# Side-chain replacements in a minibinder for a MuF-like minor capsid protein

Target, a MuF-like minor capsid protein from Micrococcales (possibly a single domain of it): MVSPADAELLRRAQGGIRALVERDLRGFFGMLNLSQPERSRDLLLAFVPELVRRYGMDAAQFAAEWYDVQRAAAGVSGAYRATALASPYLAATEPTVRRAAGALFTDTPADALTTLLAATGKYVLAAPRDTIARATDRDPQAVGWKRITRPGACSFCRMLAGRGAVYREATAHFASHGSCNCAAAPSWDADAPEVDVRLYDASQRTTGMSPQQRERHNALIQRAIGDYAD

Starting binder, 78 residues: QLSKKEVKEFIASIFGLEEEFRKELKKLLKKFKKAIKSSSSSSSSSEEDITEEIYLLYEEISKKTEKVIEYFIEQLRK

The two are predicted to dock like this:
């Protein structure tokens, strides 16, 4: 069973990888001759895709091993092993570098660095995310995802986690409502109660709601999950 | 600004540190596997210790990265 400490281990490894990616990119960008924007763009095209490929695979390999360790700790038998996946954005990296490099030809070339920092972080961390999602989907013994709360998680997410409830849809993203501090982890507990997909969908619909709409929506969700014993 | 040779050397140094990080991270994962296998309960203290080791590994590699960057900044002043 994946504990908060096990989820924190994965998060710390992925966070460390992202920070190294950002450090490397800042360092490389600082070496560029910004008076030569064509050469600077060409150097970024040589560096950034390799940065994404290498660190993405590092993160994915850790995530795959982490999955297998959690599966074994849960007492699950069988030969399934997770496979590390390359970033799904690897092919998008070159076009992204070309778009970001447009700023090198302006009075604000540092905008290229800002764009690349955000994009490379996203592209690198998509690899471990997809690795775990694919493993949970393909593992015959995996039954879905369990919500794990962290300090600062809202009462709704803590209630769902306390029930041991499992989301059984393979592609479910755990969209917290607002700034909820929770995470999704694979589950192999076939006896865990299933979370209603409608409650999951309703939680995801809070994006873009006004505070008043969100308050009414959350009240409806609380009523639907059975606090109406009154 | 840096020559083509110096840029290649910078890239090689950074990716050498990436390889070092990858190898050390795998060692920590083996420690994690052993910690889980030795404890048949949901003990979080040994897992938290390994989580801290990952943080320390990041700091160690980051310090080495800073030295590489400082070295190449010094080359720019020549």
């Amino acid at each position: 069973m994946v504990s908060p400490a096990d989820a924190e281990l994965l998060r710390r490894a992925q966070g460390g990888i992202r920070a190294l990616v950002e450090r490397d990119l800042r360092g490389f960008f600082g070496m560029l001759n910004l008076s030569q924007p064509e050469r600077s763009r060409d150097l970024l095209l040589a560096f950034v895709p390799e940065l994404v490929r290498r660190y993405g695979m590092d993160a994915a390999q850790f995530a795959a091993e982490w999955y297998d360790v959690q599966r074994a700790a849960a007492g699950v038998s069988g030969a399934y092993r997770a496979t590390a996946l390359a970033s799904p954005y690897l092919a998008a990296t070159e076009p992204t570098v070309r778009r970001a490099a447009g700023a090198l030809f302006t009075d604000t070339p540092a905008d290229a660095l800002t764009t690349l920092l955000a994009a490379t972080g996203k592209y690198v961390l998509a690899a471990p995310r997809d690795t775990i999602a694919r493993a949970t989907d393909r593992d015959p013994q995996a039954v879905g995802w369990k919500r794990i709360t962290r300090p600062g998680a809202c009462s709704f997410c803590r209630m769902l986690a306390g029930r041991g409830a499992v989301y059984r849809e393979a592609t479910a993203h755990f969209a917290s409502h607002g700034s909820c501090n929770c995470a999704a982890a694979p589950s192999w507990d076939a006896d865990a109660p299933e979370v209603d997909v409608r409650l999951y969908d309703a939680s995801q619909r809070t994006t873009g709601m006004s505070p008043q709409q969100r308050e009414r929506h959350n009240a409806l969700i609380q009523r639907a999950i059975g606090d109406y014993a009154d | 600004q840096l020559s083509k040779k110096e840029v290649k050397e910078f890239i090689a140094s950074i990716f050498g540190l990436e390889e070092e990080f990858r190898k050390e991270l795998k060692k920590l994962l083996k420690k994690f596997k052993k910690a889980i296998k030795s404890s048949s309960s949901s003990s979080s203290s040994s897992e938290e210790d390994i989580t801290e080791e990952i943080y320390l590994l990041y700091e160690e590699i980051s310090k080495k990265t800073e030295k590489v960057i400082e070295y190449f900044i010094e080359q720019l002043r020549k």

The site was mostly helical. The target offered nonpolar surface around L9, I17, L20, F28, M31, F47 and F62, interspersed with charged residues such as R12, R23, R54, D58 and E65. The binder laid two helices across it. All structures and binding effects described here were computed, and none was measured.

Each mutant was compared with the parent sequence, meaning the best design up to that point. Replacements always refer to the binder.

## 1. L29→M

L29→M was strongly favored by the calculation. In the first helix, L29 had rested against the target's F62 and E65. Methionine kept those contacts and also reached W66, while binder F32 picked up target D6.

Methionine is unbranched, flexible and a little longer than leucine, and its sulfur sits well against aromatic rings. That probably let it fit the surface formed by F62 and W66 more closely. This mutant became the parent sequence.

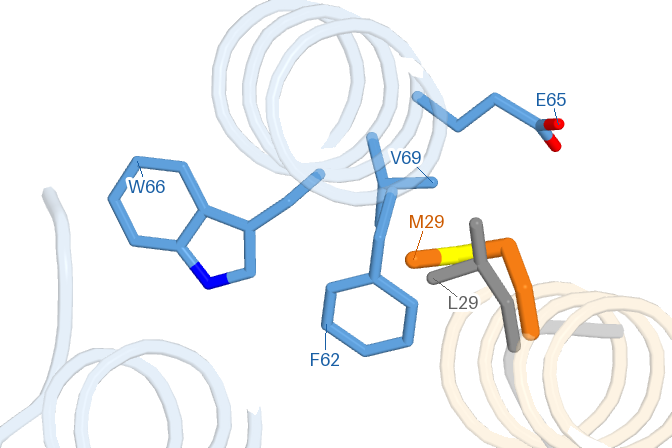
L29→M near target F62, E65, W66 and V69, with the old side chain in gray, the new one in orange and target residues in blue. These views use one predicted model apiece and draw its polar contacts as dashes; the text counts only contacts that most of the models share.

## 2. I50→E

With I50→E, computed binding went down sharply. I50, in the second helix, had only grazed the target's L9, yet the glutamate mutant could not be placed on the target with confidence.

So light a contact hardly explains the size of the loss. A charge may have been unwelcome beside L9, or the isoleucine may have supported the binder's own fold. I50 stayed.

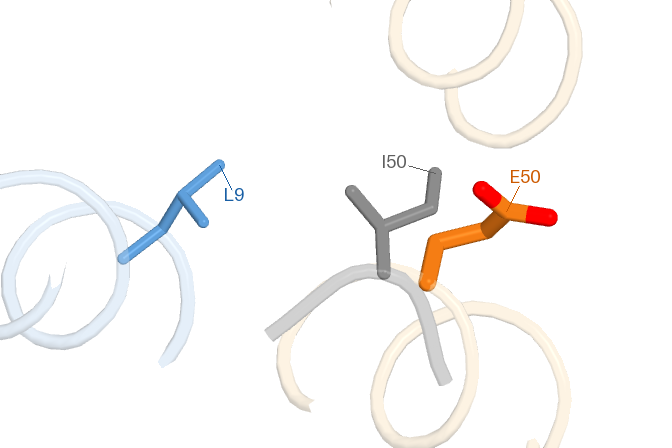
I50→E beside target L9.

## 3. I73→V

I73→V left computed binding essentially unchanged. Late in the second helix, I73 had been in marginal contact with the target's M31. Valine settled against that residue, and binder Q1 gained a hydrogen bond to target Q36.

Both side chains are nonpolar and beta-branched, so the exchange was a mild one. With no clear advantage, it was not carried forward.

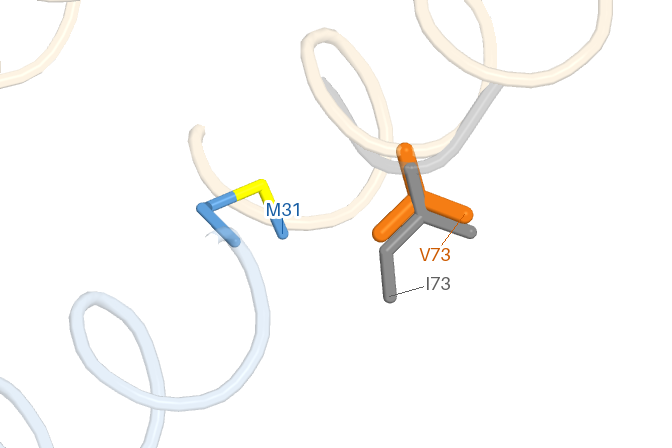
I73→V beside target M31.

## 4. I69→K

The calculation heavily disfavored I69→K. In the second helix, I69 had lain over the target's G27, and with lysine there was no reliable model of the complex.

Glycine leaves an open patch on a helix that a nonpolar side chain can cover. Lysine probably brought a charge into that close approach, with the target's positive R23 only a turn away. The parent sequence kept I69.

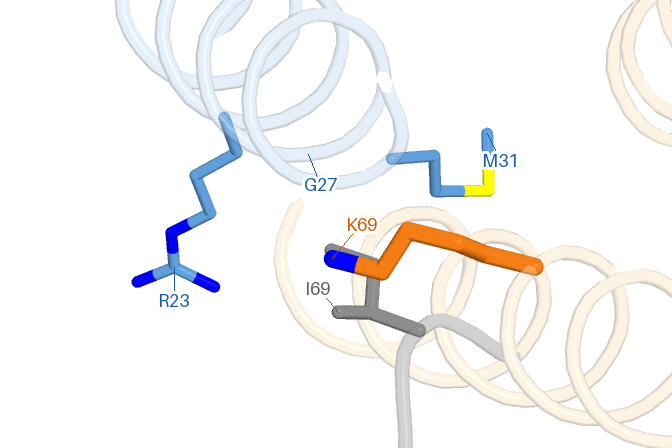
I69→K with target R23, G27 and M31.

## 5. F21→H

Computed binding fell steeply for F21→H. F21 had projected from the first helix onto the target's I17 and L20. The binding mode of the histidine mutant was too uncertain to read contacts from.

Histidine keeps a ring, but it is smaller and much more polar, which likely made it a poor partner for these aliphatic side chains. The replacement was dropped.

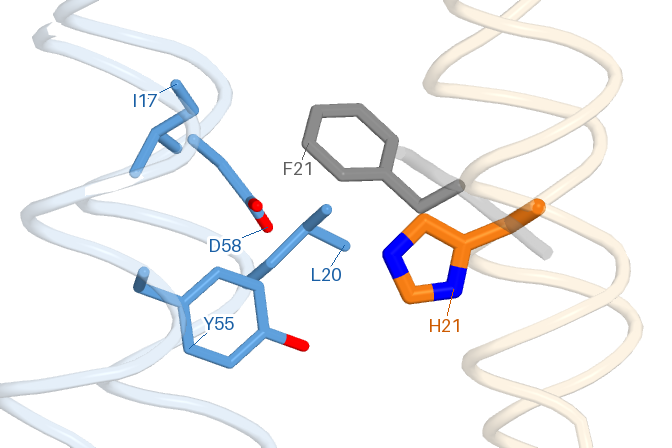
F21→H, superimposed on the parent pose, with target I17, L20, Y55 and D58.

## 6. E18→I

E18→I was disfavored by the calculation. In the first helix, E18 had contacted the target's R54 and Y55 and formed a salt bridge with R54, although it also lay near the like-charged D58. Isoleucine still touched R54 and Y55 but could not form the bridge, and binder F15 lost contact with target L51.

The salt bridge was apparently worth more than any relief from repulsion by D58. E18 was retained.

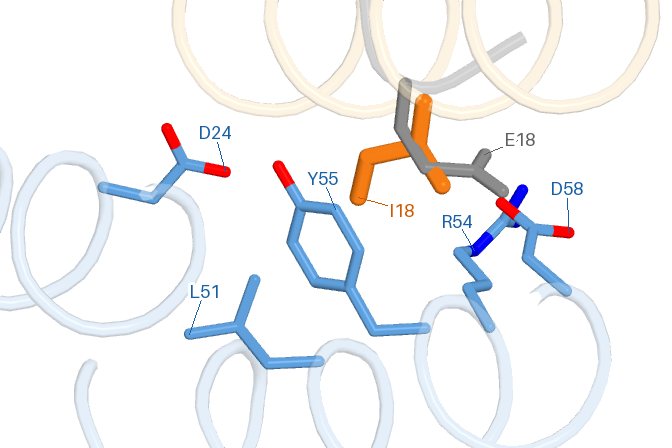
E18→I among target D24, L51, R54, Y55 and D58.

## 7. F10→W

F10→W sent computed binding far down. F10, early in the first helix, had sat against the target's G27, F28 and M31, and tryptophan touched the same residues.

The contacts therefore did not explain the result. One possibility is that the larger indole fitted awkwardly in a space well matched to a phenyl ring. The parent sequence was unchanged.

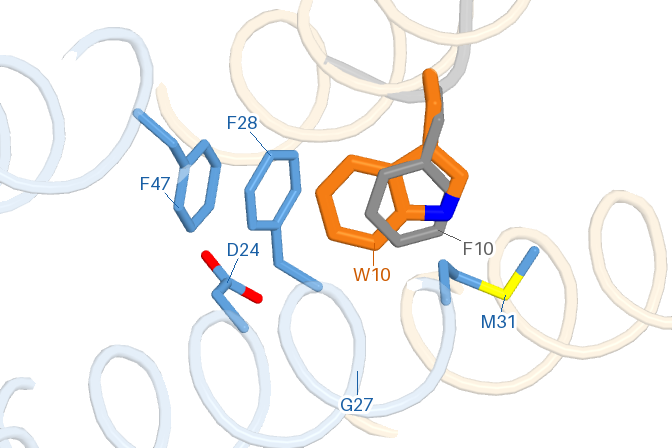
F10→W with target D24, G27, F28, M31 and F47.

## 8. F72→A

For F72→A, the calculation gave a large drop in binding. F72, toward the end of the second helix, had leaned on the target's M31. Alanine still touched it, but binder L76 lost M31 and, farther away, binder F32 lost target D6.

A methyl group covers much less surface than a ring. Removing that bulk probably loosened the nonpolar cluster around M31, and perhaps the seating of the whole binder. F72 stayed.

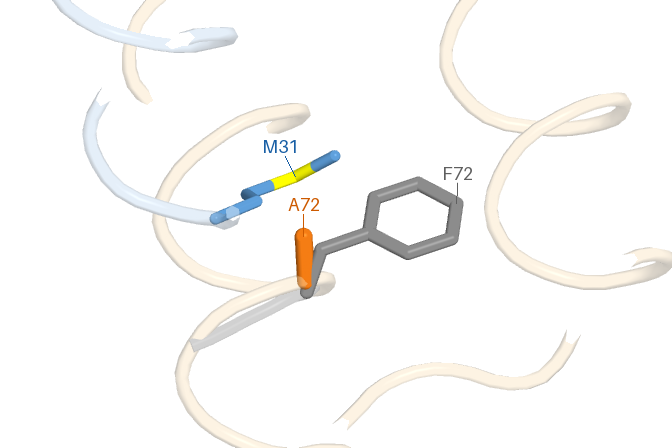
F72→A beside target M31.

## 9. F21→W

F21→W was strongly disfavored. Where phenylalanine had met both I17 and L20 of the target, tryptophan met only I17. The first helix also rearranged its contacts: binder F10 took over target F47 from binder I14, and binder E18 came up against the like-charged target D58.

Together with the histidine mutant, this suggested that a ring alone was insufficient at position 21. The size and wholly nonpolar character of phenylalanine seemed to suit the spot, and it was kept.

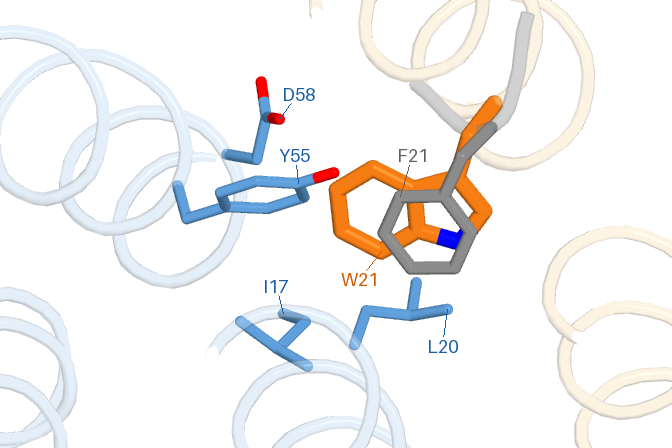
F21→W with target I17, L20, Y55 and D58.

## 10. E66→Y

Computed binding went down with E66→Y. From the second helix, E66 had lain along the target's R23 and formed a salt bridge with it. Tyrosine made no lasting contact with the target.

Binder S62 moved closer against R23 and binder Q1 hydrogen-bonded to target Q36, but these gains apparently did not make up for the lost charge pair. As at position 18, an acid facing an arginine was preferred, and E66 remained.

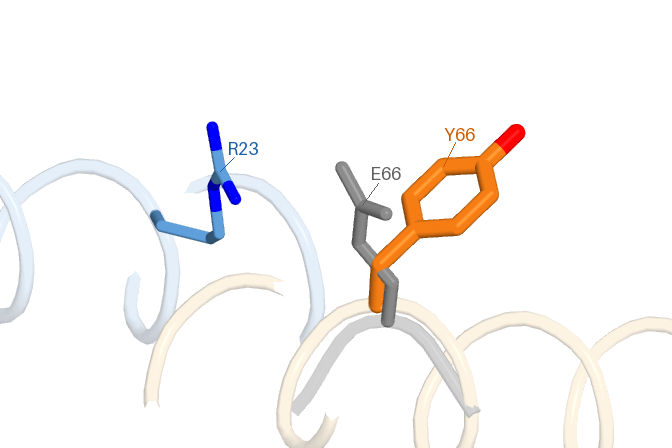
E66→Y beside target R23.

## 11. K63→Y

K63→Y made no real difference to computed binding. Neither lysine nor tyrosine at this second-helix position touched the target consistently, which likely explains why such a large chemical change mattered so little. It was not adopted.

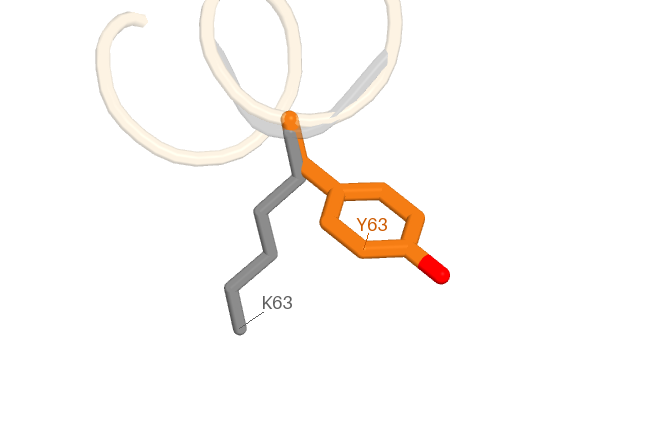
K63→Y, with no target residue near enough to be drawn.

## 12. F15→D

The calculation came out firmly against F15→D, with a large fall in binding. In the first helix, F15 had spread across the target's F47, E50, L51 and R54. Aspartate kept only a link to R54, now a salt bridge. Binder I11 lost target F28 and binder I36 lost target V69, although binder F10 gained target F47.

The new charge pair evidently could not replace a broad nonpolar contact, and the nearby target E50 may have repelled the acid. F15 was retained.

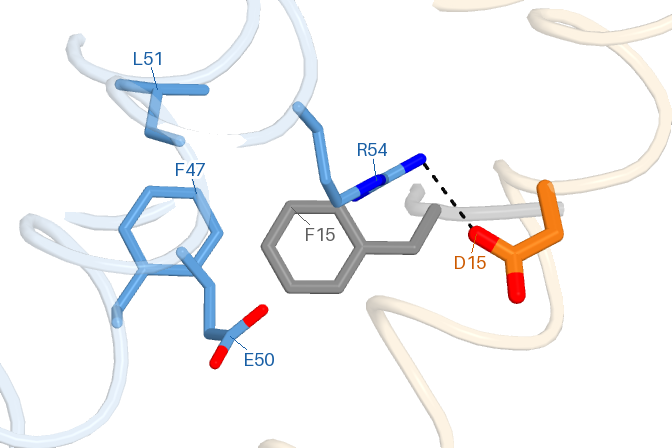
F15→D with target F47, E50, L51 and R54.

## 13. F10→N

F10→N lowered computed binding greatly. The phenyl ring had covered the target's G27, F28 and M31, whereas the asparagine mutant had no dependable bound arrangement.

A small polar amide is poorly suited to that nonpolar patch. Since the larger tryptophan had also been disfavored, position 10 appeared to need both the right size and a nonpolar surface. F10 stayed.

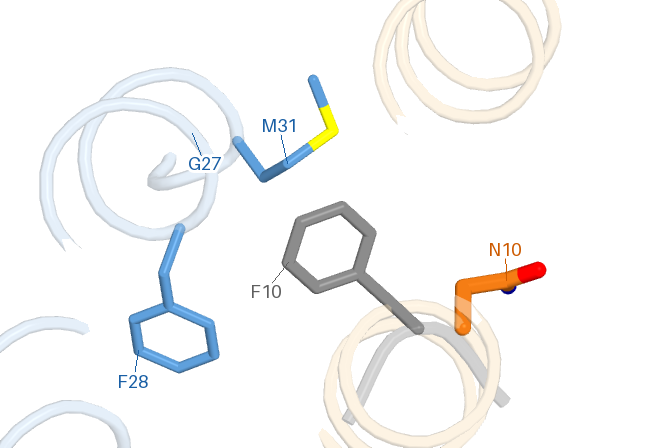
F10→N, overlaid on the parent pose, with target G27, F28 and M31.

## 14. S62→Y

Computed binding held about level with S62→Y. In the parent sequence, this second-helix serine had only brushed the target's L20 and R23. Tyrosine made fuller contact with both.

The contacts did not show why this brought no benefit, though the position evidently had room for a ring. The replacement was not carried forward.

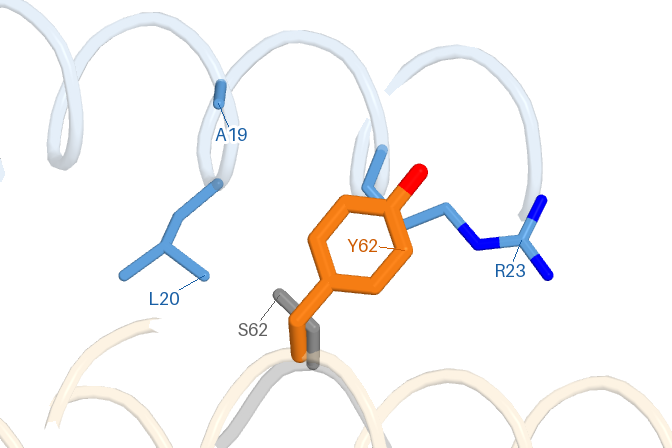
S62→Y near target A19, L20 and R23.

## 15. Y58→V

Y58→V was favored, and computed binding went up. In the second helix, Y58 had contacted the target's A13, G16 and L20 and hydrogen-bonded to the backbone of A13. Valine gave up A13 but kept G16 and L20. Earlier in the helix, binder I50 now rested on target L9, binder Y55 met target R12, and binder T51 formed a backbone hydrogen bond with R12.

The smaller side chain probably let this stretch settle closer to the target, outweighing the lost hydrogen bond. This mutant became the parent sequence.

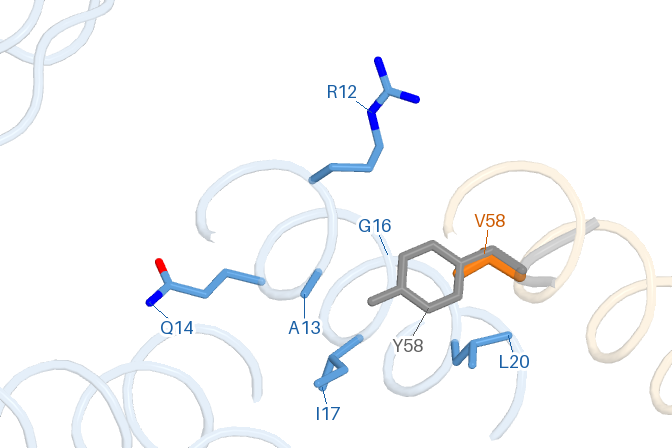
Y58→V with target R12, A13, Q14, G16, I17 and L20.

## The final design

The best design carried L29→M + Y58→V: QLSKKEVKEFIASIFGLEEEFRKELKKLMKKFKKAIKSSSSSSSSSEEDITEEIYLLVEEISKKTEKVIEYFIEQLRK

The calculation favored it by a wide margin over the starting binder, and its interface was modelled with confidence.

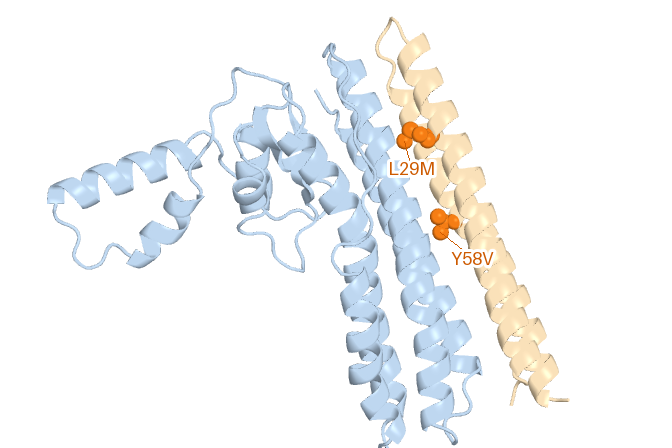
The final complex, with the target in pale blue, the binder in pale orange and the side chains that differ from the start as orange spheres.

## What this target wants from a binder

Along the binder's first helix, the predictions favored phenylalanine at position 10 against target G27, F28 and M31, at 15 against target F47 and L51, and at 21 against target I17 and L20. They also favored flexible methionine at 29, reaching target F62 and W66.

Along the second helix, they favored compact valine at 58 over target G16 and L20, isoleucine at 50 and 69 by target L9 and G27, and a bulky ring at 72 beside target M31. Glutamates at binder positions 18 and 66 were preferred as partners for target R54 and R23. Binder positions 62, 63 and 73 tolerated the replacements tried.

The predictions argued against polar or charged side chains at the nonpolar anchors, tryptophan at 10 or 21, trimming 72 to alanine, and giving up either glutamate's salt bridge. Side chains that fitted the local surface mattered more than added bulk.